# Substitutions in a minibinder against an Alistipes DUF1573 protein

The target was a DUF1573 domain-containing protein from unclassified Alistipes.

Target sequence: MKKTALLILLTIGSLLAHAQQPPAEGGAVLGFETAKIDLGKVSKDEPKIIKFVYSNTGTKPLLITNVDVSCGCIAPEWSKQPLLPDRQDAITVRFDPRTKQGYTLLSLYVKSNSANGLQIVRIQAEVE

Starting binder sequence: SIIDIIAEILFSIALILRDAKRRGDKERWREYMELYTYLLERLYILGSESEEGRRIFRSPREFYERVVDN

This is the structural model for those sequences.
């Protein structure tokens, strides 16, 4: 009975220690300040510059490897240098609304070495 | 496959969008443009996870421009 109780205590202690351990280390983690920017009403004659601010909330350097776009009307630009943990940067997006009319919803597909994988950010506008 | 089904739905929505644009139906345009965009995002995600999807979905811009802006 004493040996059985001791064994149970050791197993419970191991379970508690496991449950209280930090989350698994994932490496770089890409976090955007906001995933959707609404420009409101936009004139066809006014190109817009939009910045998607992001940070590396992980423990390893973050590298954005590519940004695909849903429309040729947006041109993303991003740093090709690794972003150290706890630092910020931005993807700068040039939006040319001349070919658009009315409700416009555009997607950017941000690829990186992050543990949280592909991230999607969006631009919304009402083009007049 | 799920990828094929979503692609077929996107094609059908694109036809609805073209009709809404031709008729000036702004409310219908908004509703289906939003649906189209979110489904295209899901197709992109699924495509990046499989060999079949990567073959079909090489460029979301090319797919959008060919179907919606045509």
């Amino acid at each position: 009975m004493k040996k059985t109780a001791l064994l149970i205590l050791l197993t419970i202690g191991s379970l508690l220690a496991h449950a209280q351990q930090p989350p698994a280390e994932g490496g770089a983690v890409l976090g955007f300040e906001t995933a959707k920017i609404d420009l409101g009403k936009v004139s066809k004659d006014e190109p817009k510059i939009i910045k998607f601010v992001y940070s590396n909330t992980g423990t390893k350097p973050l590298l954005i490897t590519n940004v695909d776009v849903s429309c040729g009307c947006i041109a993303p630009e991003w740093s090709k240098q690794p972003l150290l943990p706890d630092r910020q940067d931005a993807i700068t997006v040039r939006f040319d609304p001349r070919t658009k009319q009315g409700y416009t919803l555009l997607s950017l597909y941000v690829k990186s070495n992050s543990a949280n994988g592909l991230q999607i950010v969006r631009i919304q506008a009402e083009v007049e | 496959s799920i990828i094929d089904i979503i692609a077929e739905i996107l094609f059908s929505i694109a036809l609805i969008l073209r009709d809404a644009k031709r008729r000036g139906d702004k409310e219908r345009w908004r509703e289906y443009m939003e649906l189209y965009t979110y489904l295209l995002e899901r197709l992109y995600i699924l495509g990046s996870e499989s060999e079949e999807g990567r073959r079909i979905f090489r460029s979301p811009r090319e797919f959008y421009e060919r179907v919606v802006d045509n």

All structures and outcomes were computed rather than measured, with each effect drawn from a comparison of predicted interfaces.

## 1. Y44G+R61A+D69N

In the starting design, the first parent, binder Y44 on helix 2 hydrogen-bonded to target D68 and K111 and lay against Y109 and L118. On helix 3, R61 made a backbone hydrogen bond with target V69, and D69 formed a salt bridge with target K100. The variant ranked far lower and could not be placed reliably. Losing an aromatic ring and a charge pair may have contributed, as may glycine's tendency to loosen helices.

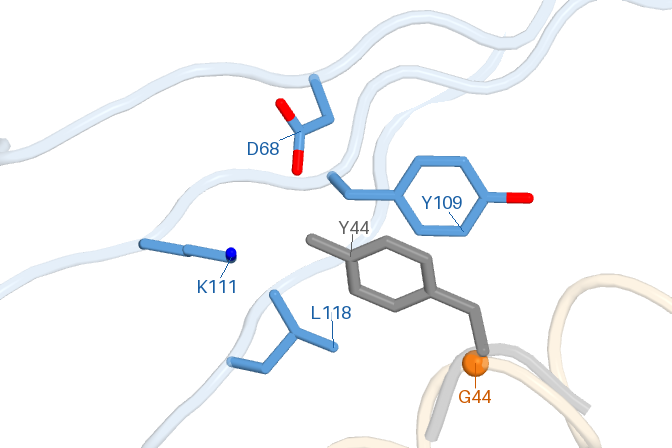
Y44G is shown with the old side chain in gray, the new residue in orange, and target D68, Y109, K111 and L118 in blue. These views use one predicted model apiece and draw its polar contacts as dashes; the description keeps to bonds found in a majority of the models.

## 2. W29F+R30S+R61K

Binder W29 hydrogen-bonded to the backbone of target Y103, R30 touched that tyrosine and paired with target E126, and R61 met target V69, C71 and G72. This variant was predicted to bind more tightly and became the parent.

F29 and S30 both rested against target Y103, while K61 bonded to the backbone of target V69 and touched S70. The binder shifted, bringing its K21, L40 and F57 against target Q101, S70 and Y109, respectively, while its T37 lost a hydrogen bond and Y38 lost its contacts. The new seating may explain the gain, but no single substitution could be credited.

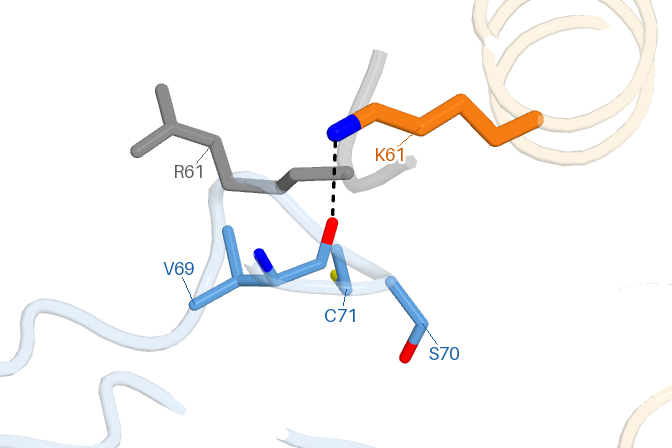
R61K is shown with target V69, S70 and C71.

## 3. F29L+M33Y+K61L

Binder F29 and M33 both lay against target Y103, and K61 bonded to the backbone of target V69. Together, the substitutions were expected to hurt considerably. L29 only grazed target Y103, although Y33 kept contact, and L61 touched target S70 without the hydrogen bond. Binder T37 regained its bond to the backbone of target L105, apparently too little to offset these losses.

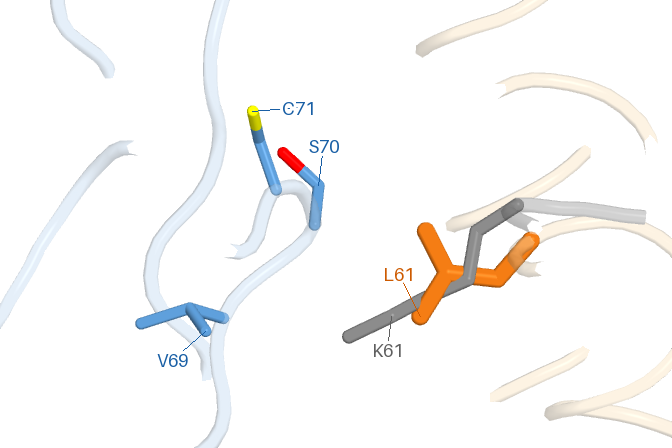
K61L appears beside target V69, S70 and C71.

## 4. M33I+T37W+E41Y

Along helix 2, M33 touched target Y103 and T37 touched target L105. Binder E41 hydrogen-bonded to target S107, lay against Y109 and I120, and formed a salt bridge with R122. Predicted binding was much weaker, and no dependable pose emerged. Two bulky rings may have crowded the target's strands, and tyrosine could not replace the glutamate's charge.

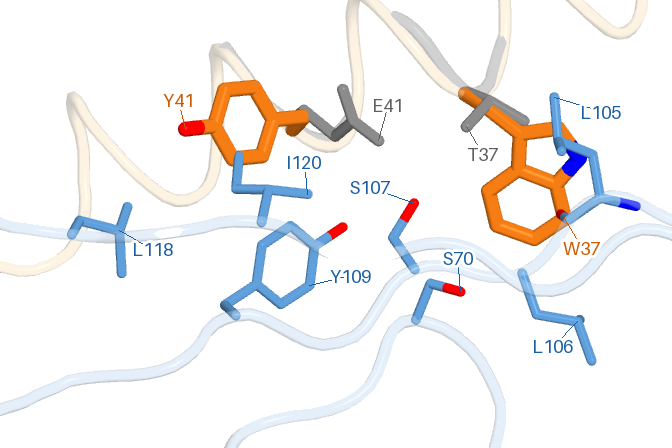
E41Y+T37W is drawn with target residues including L105, S107, Y109 and I120.

## 5. F29W+Y36F+S48A

Binder F29 rested on target Y103, Y36 had no lasting partner, and S48 only brushed target K111. The variant fell far below the parent in rank, and its placement was uncertain. Tryptophan had occupied position 29 at the start and perhaps suited the shifted pose less well, but the contacts did not establish a cause.

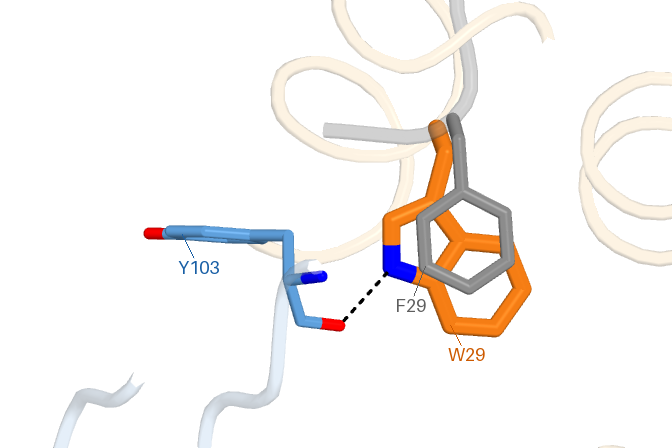
F29W is shown beside target Y103.

## 6. F29E+E41K+K61R

In the parent, F29 contacted target Y103, E41 paired with target R122, and K61 bonded to target V69. The variant was predicted to bind far more weakly, with no reliable arrangement on the target. Lysine at position 41 would put a positive charge near the target arginine, a plausible penalty, although the ring at position 29 was lost too.

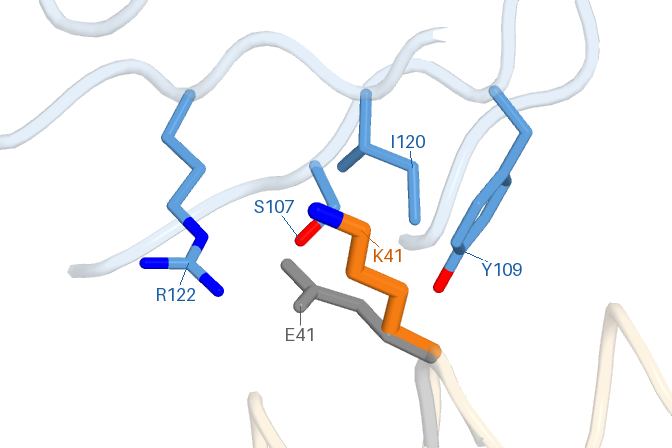
E41K appears with target S107, Y109, I120 and R122.

## 7. K21R+E65Y+D69N

K21 on helix 1 touched target Q101. On helix 3, E65 bonded to the backbone of target G72, and D69 paired with target K100. This combination ranked much lower.

R21 gained a bond to the backbone of target Q101, but Y65 had no stable contact and N69 scarcely reached target T99 and K100. Elsewhere, binder P60 and Y64 gained contacts, L40 and F57 lost theirs, and K61 traded its hydrogen bond for contact with target C71. The two acids may have helped hold helix 3 against the target's loops.

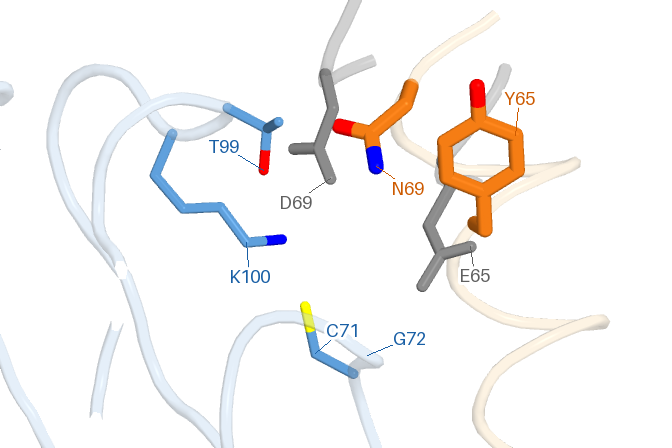
D69N+E65Y is shown with target C71, G72, T99 and K100.

## 8. E34D+E41S

Binder E34 hydrogen-bonded to target Y103, while E41 engaged target S107 and R122. Shortening both was expected to hurt greatly, and the binder's position became uncertain. Serine could not form the salt bridge, and aspartate may have fallen short of the tyrosine, but the two effects could not be separated.

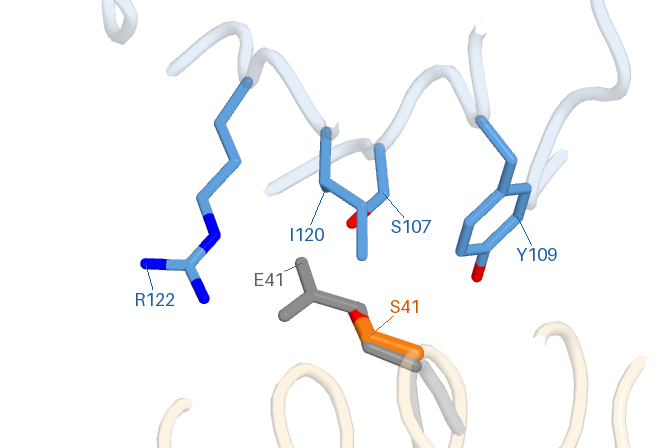
E41S is drawn beside target S107, Y109, I120 and R122.

## 9. S12I+S30R+S59E

Of these binder serines, only S30 had a steady partner, target Y103; S12 lay on helix 1 and S59 on helix 3. The variant ranked higher and was carried forward as the parent.

The restored R30 touched target Y103 without recovering its original salt bridge. I12 and E59 made no lasting target contact, and binder D69 lost contact with target T99. The interface offered no clear explanation, though an effect on the binder's own fold was possible.

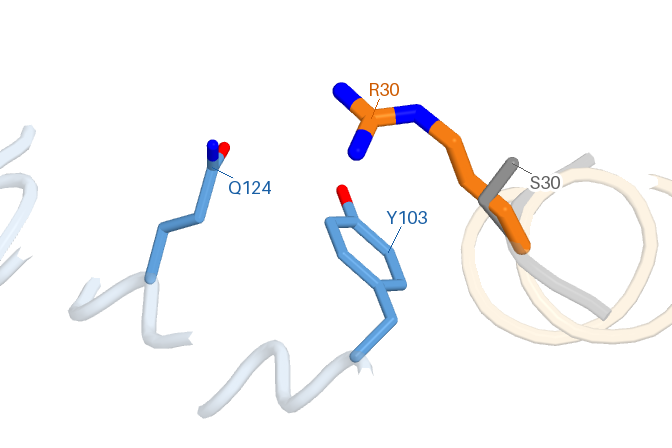
S30R is shown with target Y103 and Q124.

## 10. E34A+Y44I+D69E

Binder E34 bonded to target Y103, and D69 paired with target K100. Y44 bonded to target D68 while resting among Y109, K111 and L118. Much weaker binding was predicted, without a trustworthy pose. Neither alanine nor isoleucine could supply the former side-chain hydrogen bonds, which may have mattered even though position 69 stayed acidic.

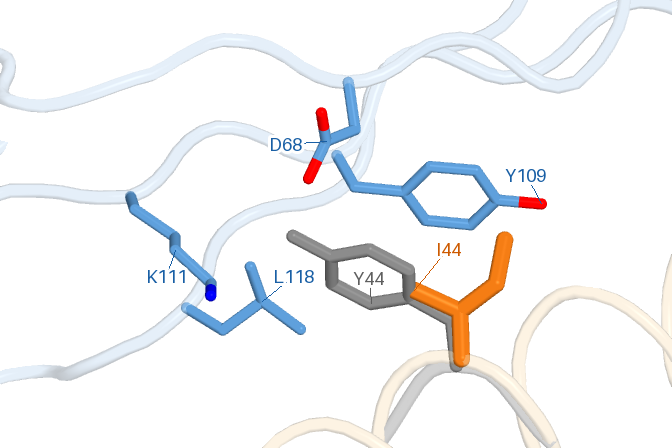
Y44I appears with target D68, Y109, K111 and L118.

## 11. M33W+F57W+K61M

Binder M33, F57 and K61 lay against target Y103, Y109 and S70, respectively. Their replacement gave a far lower rank and left the binding mode unresolved. The tryptophans may have been too large for the spaces beside the target tyrosines, and methionine removed a charged group near the target loop.

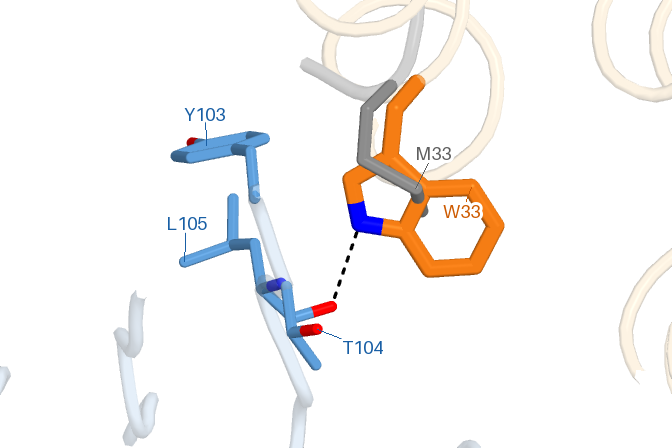
M33W is drawn with target Y103, T104 and L105.

## 12. E49A+F57L+Y64W

E49, in a binder loop, formed a salt bridge with target K111, F57 rested on target Y109, and Y64 skimmed target K100. The set was expected to hurt substantially. None of the new residues held a steady contact, and binder L40 parted from target S70. Losing both a charge pair and aromatic packing was a likely cause.

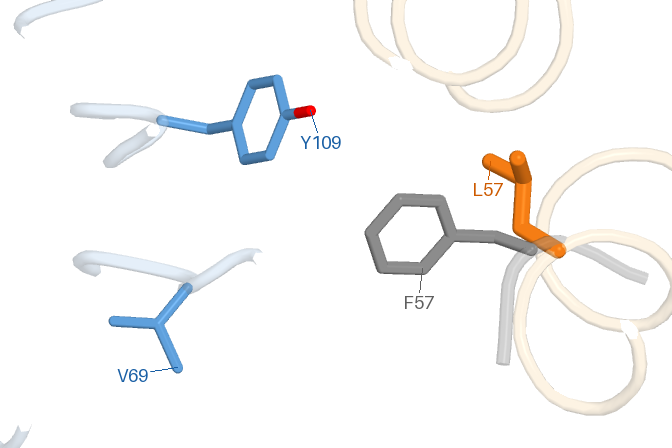
F57L is shown beside target V69 and Y109.

## 13. R30D+F57M

Binder R30 leaned on target Y103, and F57 on target Y109. The variant was predicted to bind much more weakly and had no well-defined pose. A short acid and a flexible methionine may have covered these rings poorly. Serine had been accommodated at position 30, so shortening that residue was unlikely to be the whole explanation.

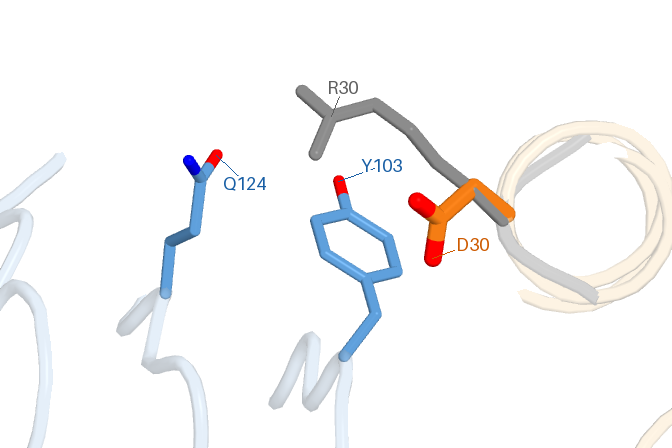
R30D appears with target Y103 and Q124.

## 14. S50T+P60V

Neither S50, in a binder loop, nor P60, on helix 3, contacted the target consistently in the parent. The pair was expected to help, and this variant became the new parent. T50 and V60 also lacked steady partners, and binder K21 lost contact with target Q101. The contacts did not account for the gain, although replacing proline might have changed how helix 3 was formed.

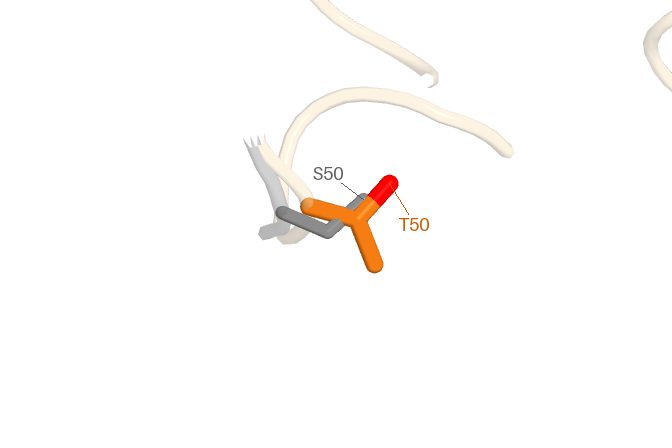
S50T is shown with no target residue close enough to be drawn.

## 15. Y44A+F57L+K61E

Binder Y44 and F57 both touched target Y109, with Y44 also bonding to target D68, and K61 bonded to the backbone of target V69. The variant ranked far lower, and its pose could not be trusted. It probably suffered from losing both rings, and glutamate could not donate a side-chain hydrogen bond as lysine could.

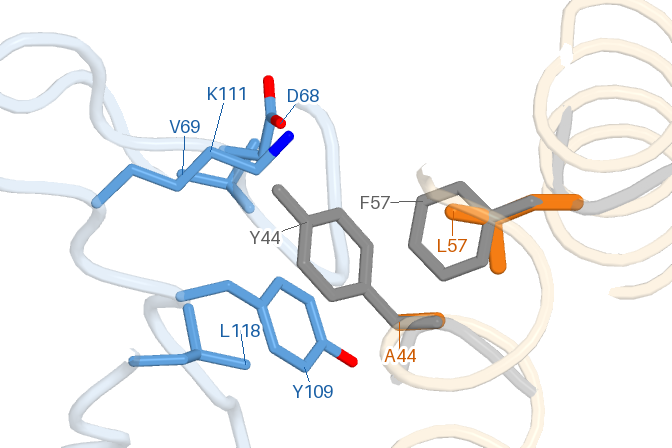
Y44A+F57L is drawn with target D68, V69, Y109, K111 and L118.

## 16. E31Y+E34Q+Y38L

On helix 2, E31 and Y38 had no regular partners, whereas E34 lay against target Y103 and hydrogen-bonded to it. The rank was essentially unchanged, so the parent was retained. Q34 preserved both interactions, Y31 and L38 made no steady contact, and binder K21 again touched target Q101. This suggested that reach and hydrogen bonding mattered more than charge at position 34.

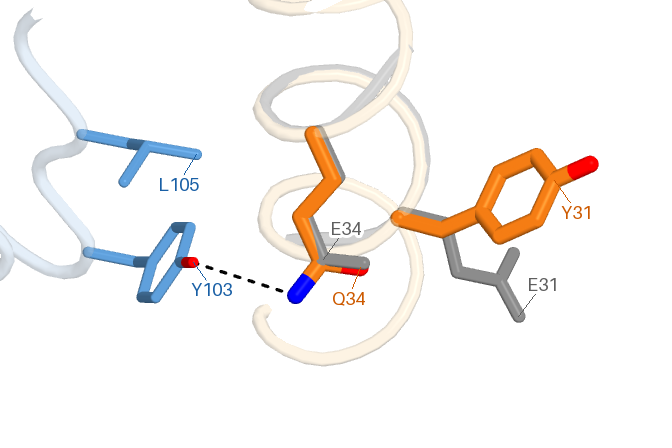
E34Q+E31Y is shown with target Y103 and L105.

## The final design and what the predictions favored

Variant 14 was the best design and ranked far above the start, with a confidently predicted interface. It carried S12I+W29F+S50T+S59E+P60V+R61K.

Final binder sequence: SIIDIIAEILFIIALILRDAKRRGDKERFREYMELYTYLLERLYILGSETEEGRRIFREVKEFYERVVDN

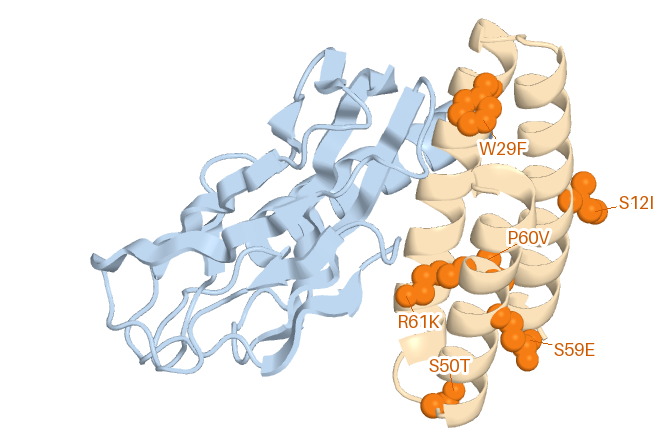
The final complex is shown with the target in pale blue, the binder in pale orange, and side chains that differ from the start as orange spheres.

The predictions favored an interface carried mainly by helix 2 along the target's strands. Target Y103 was met by binder F29, R30 and M33, together with a hydrogen-bonding glutamate or glutamine at position 34. The compact T37 lay on target L105, and L40 on target S70. Glutamate at position 41 served target S107 and R122, while tyrosine at position 44 combined ring packing with a bond to target D68. On helix 3, the favored residues were phenylalanine at 57 against target Y109, lysine at 61 for the backbone of target V69, and aspartate at 69 opposite target K100.

The predictions disfavored combinations that removed the acid at binder position 41 or 69, took away the ring at 29, 44 or 57, or introduced larger aromatics at 29, 33, 37 or 57. Every variant contained several substitutions, so these preferences for individual positions remained inferences.